User: An exposed methionine sits amid the helices of this site, flanked by greasy side chains and lysines. The target is a bacterial DUF86 domain-containing protein, and the binder is a 64-residue minibinder.

Target: MSESRIKIEKILQSIEDIEYILDTFNMKLTQAIEDKVVKPAIRMHLVKIAEQFAKLKEENAFKILENFSDQDLRGISAVRNYIAHDYDSVDDHIIEDTIRDDLPRIKHRAEELLKQQF

Starting binder: DEDDDDEDDARDAREFARGYSPDDPGAREFMREILRYLNLLARRRPLTAYERAVRREARRFLAA

A model of the two together, with the target as the first chain:
Amino acid sequence: MSESRIKIEKILQSIEDIEYILDTFNMKLTQAIEDKVVKPAIRMHLVKIAEQFAKLKEENAFKILENFSDQDLRGISAVRNYIAHDYDSVDDHIIEDTIRDDLPRIKHRAEELLKQQF
Amino acid sequence: DEDDDDEDDARDAREFARGYSPDDPGAREFMREILRYLNLLARRRPLTAYERAVRREARRFLAA
């Protein structure tokens, strides 16, 4: 089904865009999440990733979603809600942990899914 | 087709912007920061369809 494939491709693209930002601006993650120019870009992509997963849930795409751990899905959803409701008070450590720990696992699963199920 | 992708990206950008209230000063600052970033990025490379859509929505958001 190409509709679900497109959402997974968008998730992967946004993870890669975060990586691009870090490489292009030659910033460590700890710098980038505080940087006046780059910080909003990172947060924009995290929100996009979470919204694609939310759409997959709304579509009942359970065969696709089972490729991701419940912990990772809850984590990205929690970060998105935190950014959406408390932009000025978002704890940078939460953003850092998500990008450092959760996104690599999500990226790997998305890559495997595109190879094997589509 | 690129046209299908463009509409899909425009919808994603509208959904993103709807997650924030135009009356919230923090949200307005977020949109200003995003607009600044996308304008700088456009000097480095052509923006993607999604990036163009987000820039458009950020402008609409701030004009409200």
């Amino acid at each position: 089904m190409s509709e679900s494939r497109i959402k997974i491709e968008k998730i992967l693209q946004s993870i890669e865009d975060i990586e691009y930002i870090l490489d292009t601006f030659n910033m460590k993650l700890t710098q980038a999440i505080e940087d006046k120019v780059v910080k909003p870009a990172i947060r924009m992509h995290l929100v996009k990733i979470a919204e694609q997963f939310a759409k997959l849930k709304e579509e009942n795409a359970f065969k696709i979603l089972e490729n991701f751990s419940d912990q990772d899905l809850r984590g990205i959803s929690a970060v998105r809600n935190y950014i959406a409701h408390d932009y000025d008070s978002v704890d940078d450590h939460i953003i850092e942990d998500t990008i450092r720990d959760d996104l690599p696992r999500i990226k790997h699963r998305a890559e495997e899914l595109l190879k094997q199920q589509f | 087709d690129e046209d299908d992708d463009d509409e899909d990206d425009a919808r994603d950008a509208r959904e993103f912007a709807r997650g924030y209230s135009p009356d919230d000063p923090g949200a307005r600052e977020f949109m200003r920061e995003i607009l600044r970033y996308l304008n700088l990025l456009a000097r480095r490379r052509p923006l993607t369809a999604y990036e163009r859509a987000v820039r458009r929505e950020a402008r609409r958001f701030l004009a409200a």

How do they meet?

Advisor: The structures and the changes in binding are all computed by a model that judges predicted interfaces, and none is measured. The binder's F16 and V54 rest on that methionine, target M44. Acids on the binder's first helix pair with target K10 and K55, while its second helix lays F30 and Y37 against the target.

User: What does the replacement F30W do?

Advisor: The mutant is predicted to bind far more weakly than the start. Binder F30 lies against target P40, R43 and Y87, and tryptophan keeps these while reaching V47 and I83. The extra contacts don't explain the loss, though the larger ring may fit awkwardly.

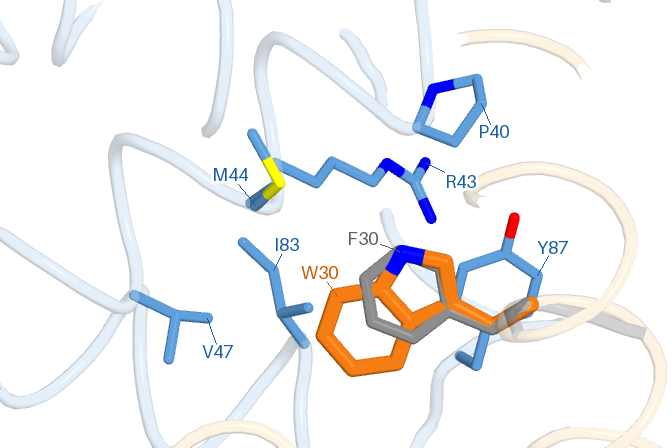
F30W near target P40, R43, V47, I83 and Y87, with the old side chain gray, the new one orange and target residues blue. Dashes in these pictures mark polar contacts in a single prediction; some don't hold up in repeat predictions, and the text doesn't count them.

User: And Y20D, in the binder's loop?

Advisor: The calculation strongly disfavors it. The tyrosine covers target A84, whereas with aspartate the model cannot place the binder reliably. A short, charged side chain probably suits this nonpolar spot badly.

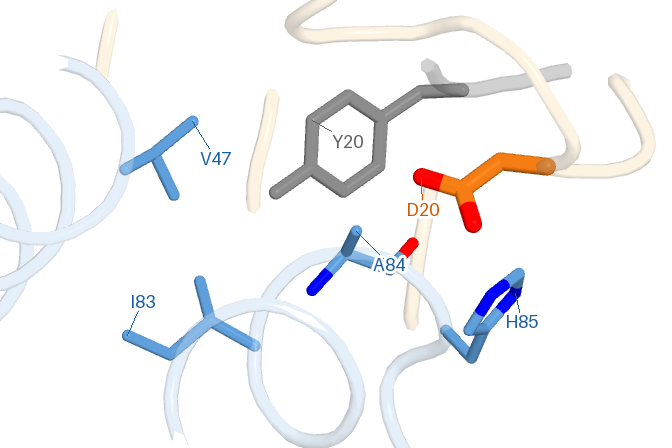
Y20D beside target V47, I83 and A84.

User: What about G19N, on the first helix?

Advisor: It is predicted to bind more tightly and becomes the running best. Glycine only grazes target A84, while asparagine hydrogen-bonds to target E51 and R80. Having a side chain that reaches these residues plausibly accounts for the gain.

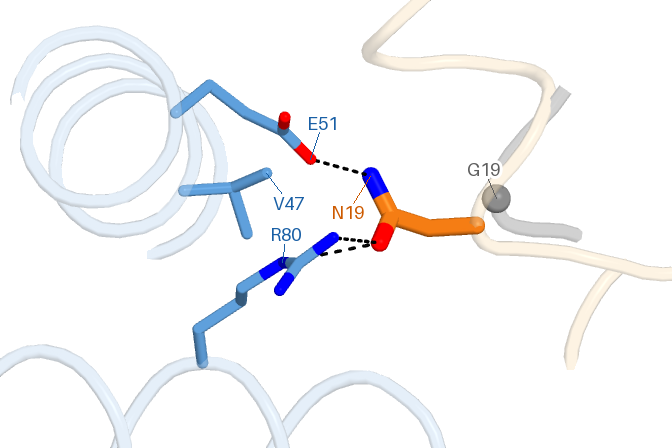
G19N with target V47, E51 and R80.

User: How do E29T and E33P fare together?

Advisor: They make a much poorer predicted binder than the running best. Binder position 29 has no lasting contact either way. Proline at 33 keeps the glutamate's contact with target P40 and adds K36, but may distort the second helix. Salt bridges on the first helix also rearrange, with binder E15 losing target K55.

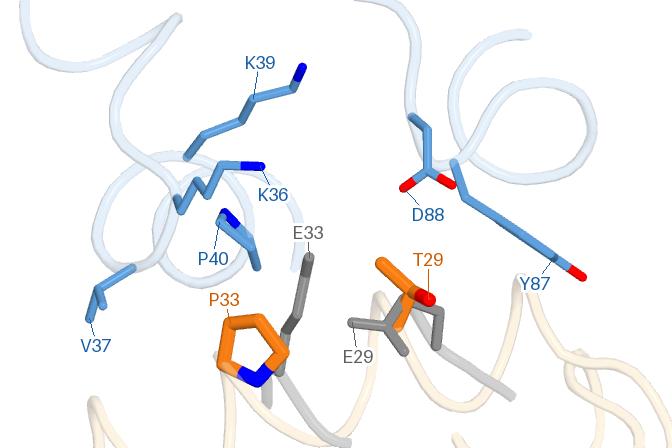
E33P and E29T near target K36, P40 and Y87.

User: Suppose the replacements are D12T and F16Y.

Advisor: Predicted binding is far weaker. Binder D12 pairs with target K10 and K55, while the uncharged threonine lies against target K48 and E51 instead. Tyrosine at 16 keeps the phenylalanine's packing on target M44 and V47, adding a hydrogen bond to the P40 backbone. The binder shifts and its N19 loses its hydrogen bonds, but either replacement could be responsible.

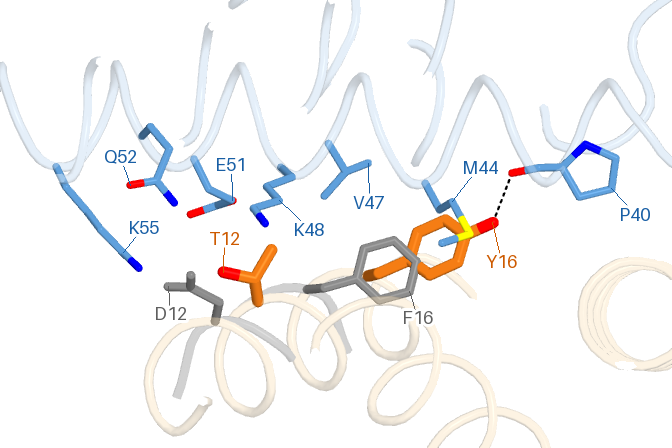
D12T and F16Y among target P40, M44, V47, K48 and K55.

User: What happens with N19V plus F30W?

Advisor: This pair is heavily disfavored by the calculation. No trustworthy arrangement emerges, so the new contacts are unknown. Valine cannot make the asparagine's hydrogen bonds to target E51 and R80, but F30W is already costly alone, so the valine's share is unclear.

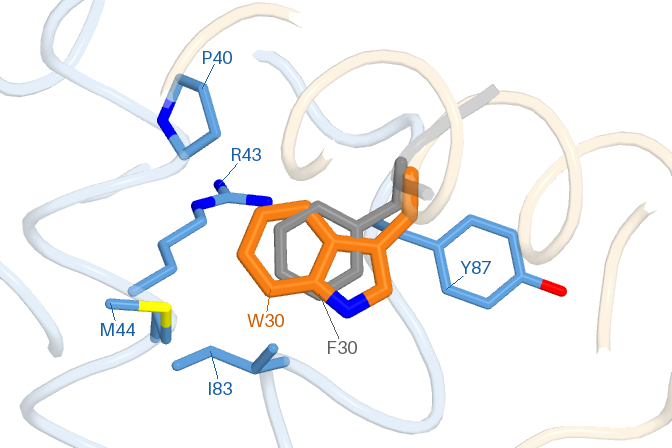
F30W beside target P40, R43, I83 and Y87.

User: And E29D with E33K?

Advisor: That mutant is a far poorer predicted binder. Binder E29 has no steady partner and E33 rests on target P40, but after the change the binder's placement is uncertain. Lysine at 33 might be repelled by nearby target K36 and K39, though it is not tested alone.

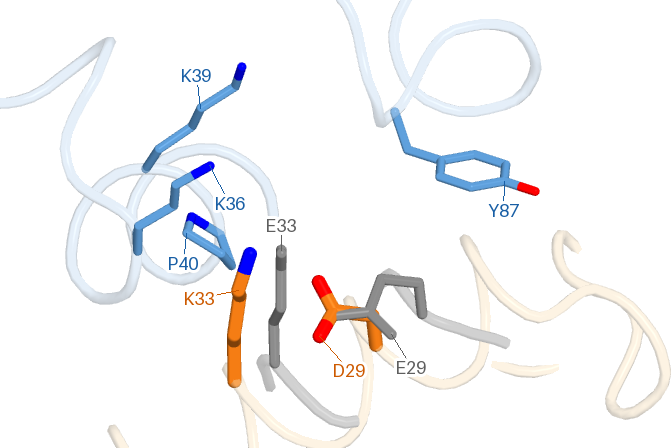
E33K and E29D near target K36, K39 and P40.

User: How about D12Y and E15N?

Advisor: They are predicted to bind much more weakly, and the model settles on no convincing complex. Binder D12 forms salt bridges with target K10 and K55, and binder E15 with K55. Neutralizing both probably leaves these lysines poorly matched.

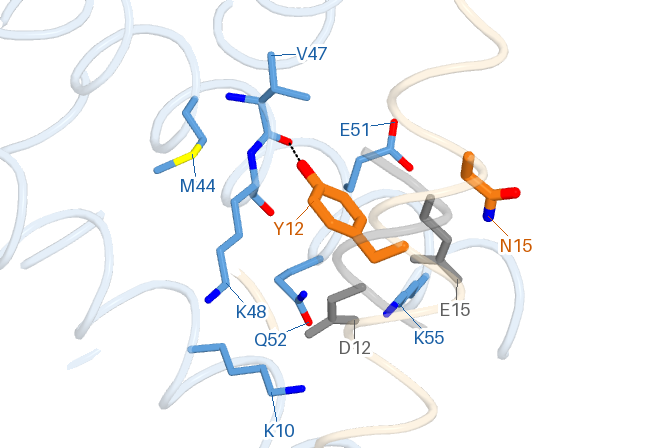
D12Y and E15N facing target K10, K48 and K55.

User: What does Y20M give?

Advisor: A poorer predicted binder. Methionine touches target A84 as the tyrosine does, but neighboring binder N19 loses its hydrogen bond to target R80. A flexible chain may brace this loop less well than a ring.

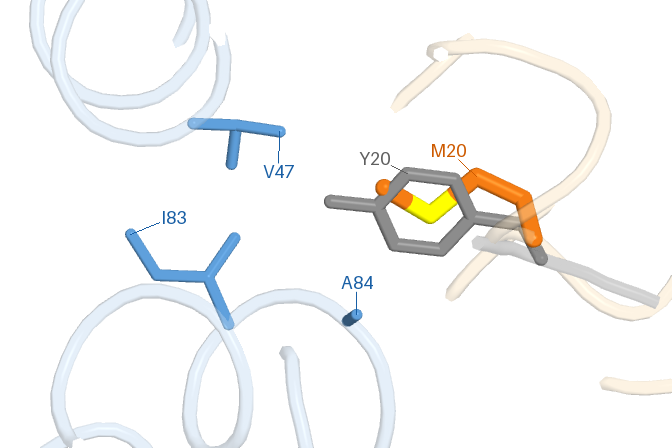
Y20M next to target V47, I83 and A84.

User: And N19S combined with E33D?

Advisor: Predicted binding is about the same, so the running best stands. Serine keeps the hydrogen bond to target R80 but loses target E51. Aspartate stays on target P40 and hydrogen-bonds to Y87, while binder F16 slips off target M44. The shorter side chains seem tolerated, or their effects cancel.

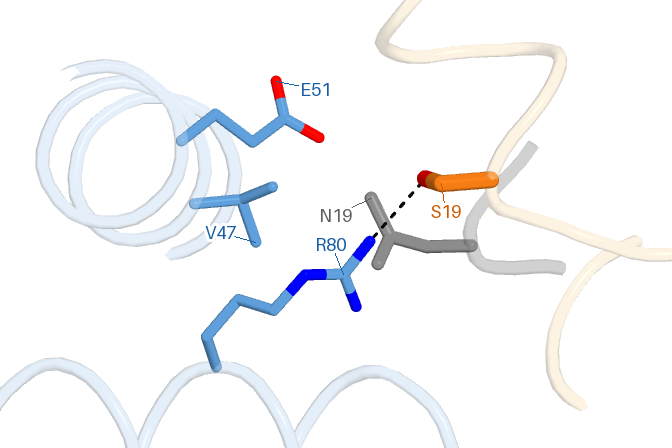
N19S with target V47, E51 and R80.

User: What comes of E15K and F16Y?

Advisor: The calculation disfavors them by a wide margin and yields no dependable binding position. Lysine puts a positive charge where binder E15 pairs with target K55. Tyrosine brings a hydroxyl toward nonpolar target M44 and V47. Both could hurt, and their effects cannot be separated.

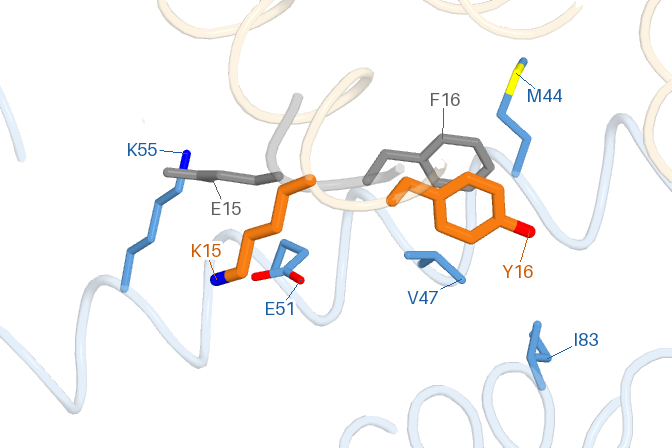
F16Y and E15K near target M44, V47 and K55.

User: On the second helix, what about Y37W with L40Q?

Advisor: The mutant is predicted to bind about as tightly as the running best. Binder Y37 touches target V37 and A41, and tryptophan extends to I21 and F25. Glutamine merely brushes target F25 and V37, whereas the leucine sits against V37. Wider coverage by the ring may offset that looser contact.

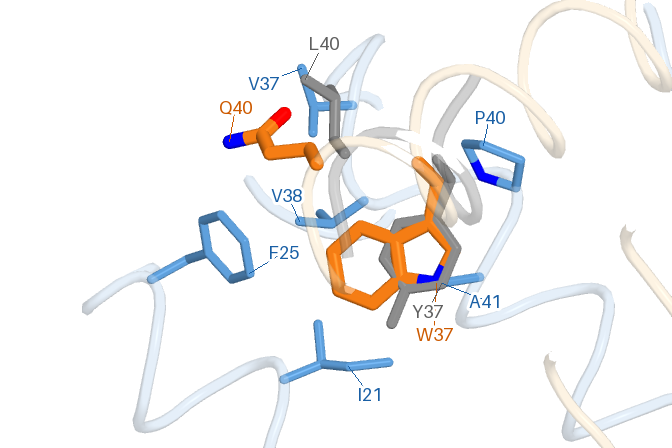
Y37W and L40Q by target I21, F25, V37 and A41.

User: And E29R with Y37G?

Advisor: This one is predicted to bind more weakly. Binder position 29 still has no steady partner. Glycine hardly reaches target V37 and gives up the tyrosine's contact with A41. Uncovering that nonpolar patch is the likelier cause, although the arginine may contribute.

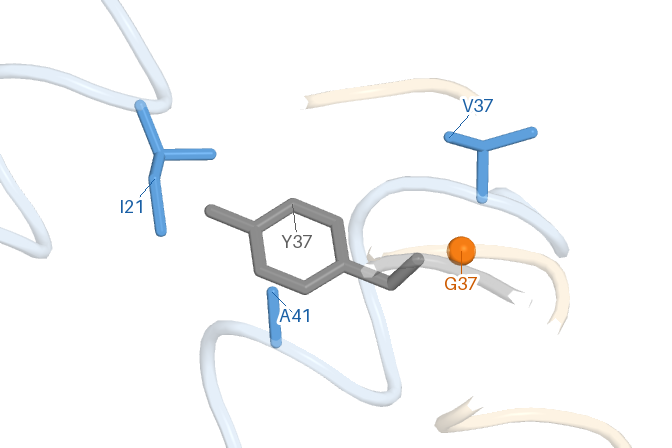
Y37G opposite target I21, V37 and A41.

User: What does E15N do alone?

Advisor: It is disfavored by the calculation. The glutamate's salt bridge to target K55 gives way to faint contact with target E51 and K55. This suggests that the charge pair matters, since asparagine is both shorter and neutral.

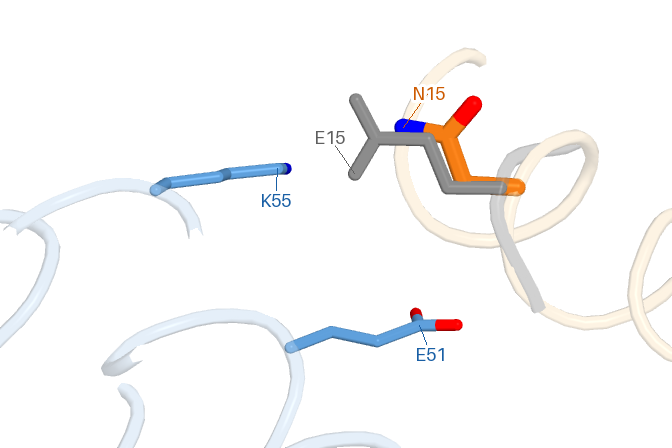
E15N beside target E51 and K55.

User: How do E2D and Y37F compare?

Advisor: Together they give a better predicted binder, which is now the running best and retains G19N. Binder position 2 has no stable contact before or after. Phenylalanine keeps the tyrosine's target V37 and A41 and adds I21 and F25. Dropping the hydroxyl plausibly suits this greasy patch, though Y37F is not isolated.

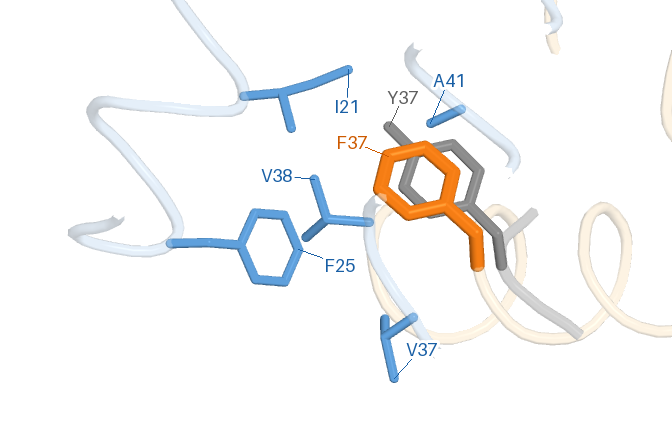
Y37F against target I21, F25, V37 and A41.

User: What about F30I?

Advisor: The prediction is much weaker binding. In the running best, the phenylalanine contacts target P40, R43 and I83, but isoleucine touches only Y87. Binder E15, N19 and Y20 also lose contacts. With tryptophan disfavored too, the spot appears to fit phenylalanine's size and shape closely.

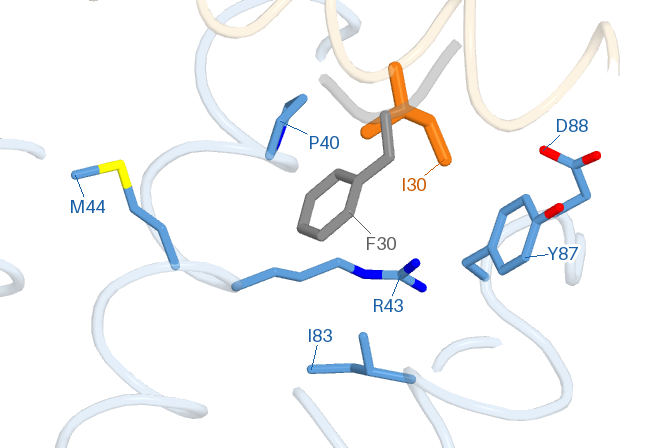
F30I among target P40, R43, I83 and Y87.

User: And E15I together with F37L?

Advisor: They are strongly disfavored, leaving the model unsure where the binder sits. Isoleucine cannot form the salt bridge to target K55, and leucine offers less surface than phenylalanine to target I21, F25, V37 and A41. Either loss could matter.

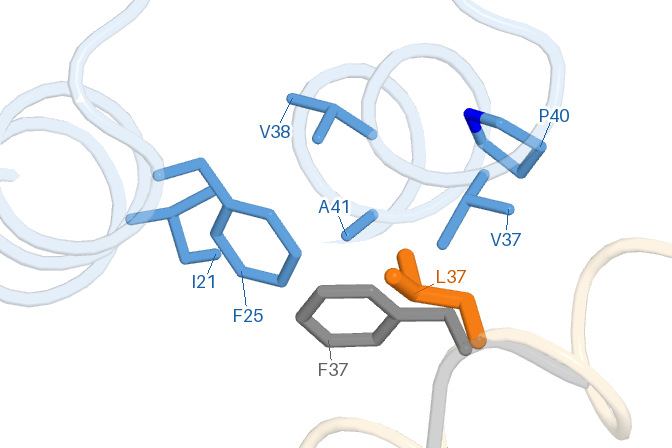
F37L near target I21, F25, V37 and A41.

User: What is the result of Y20F and L35F?

Advisor: The mutant is predicted to bind more tightly, and both replacements join the running best. Phenylalanine at 20 keeps the tyrosine's contact with target A84 and adds I83. Neither residue at binder position 35 steadily touches the target. Binder I34 also takes over from V54 on target M44. A wholly nonpolar ring at 20 may fit better, but L35F could help indirectly.

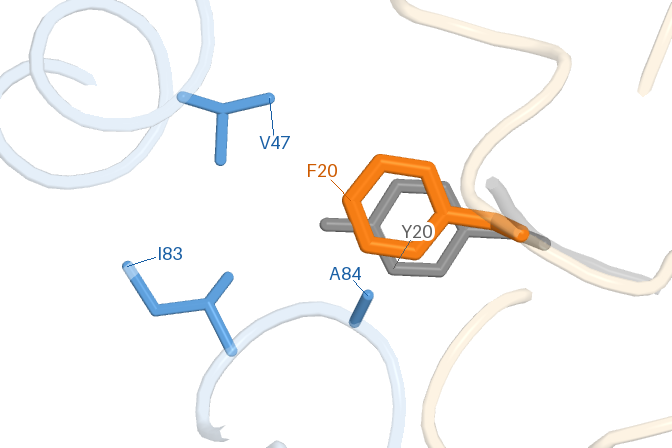
Y20F with target V47, I83 and A84.

User: And N19I?

Advisor: Predicted binding is essentially unchanged, so asparagine stays. Isoleucine trades the hydrogen bonds to target E51 and R80 for packing against those residues and A84. Filling this space may therefore matter as much as hydrogen bonding.

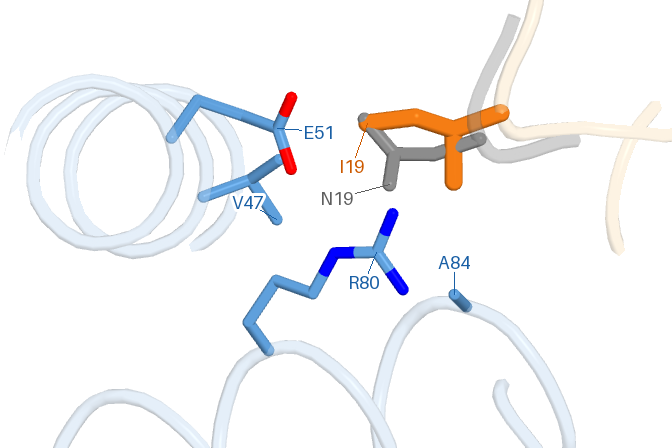
N19I by target E51, R80 and A84.

User: Which design comes out best overall?

Advisor: The one carrying E2D, G19N, Y20F, L35F and Y37F. It is predicted to bind far more tightly than the start, and its interface is modelled with confidence.

Final binder: DDDDDDEDDARDAREFARNFSPDDPGAREFMREIFRFLNLLARRRPLTAYERAVRREARRFLAA

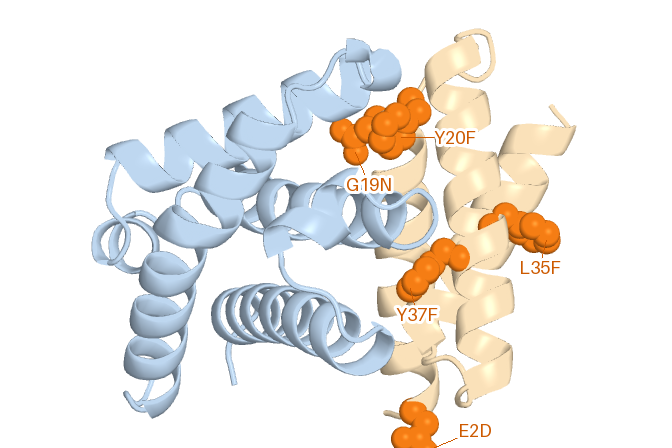
The whole final complex, with the target pale blue, the binder pale orange and the side chains that differ from the start as orange spheres.

User: So what does this target want from a binder?

Advisor: The predictions favor aromatic rings on its nonpolar patches and acids facing its lysines. Phenylalanine at binder position 30 suits target P40, R43, I83 and Y87. The best design also has phenylalanine at 16 on target M44 and V47, at 20 on I83 and A84, and at 37 on I21, F25, V37 and A41. Tryptophan at 37 appears tolerated alongside L40Q.

Binder E15 is favored opposite target K55, and D12, which bridges target K10 and K55, seems worth keeping, though it is never changed alone. Near target E51 and R80, the calculation prefers asparagine to glycine at binder position 19, with isoleucine about equal to asparagine.

The predictions argue against tryptophan or isoleucine at binder position 30, aspartate or methionine at 20, and losing the acid at 15. Tyrosine at 16, proline or lysine at 33, and glycine or leucine at 37 also appear only in disfavored mutants, but always with a second replacement, so those warnings are less certain.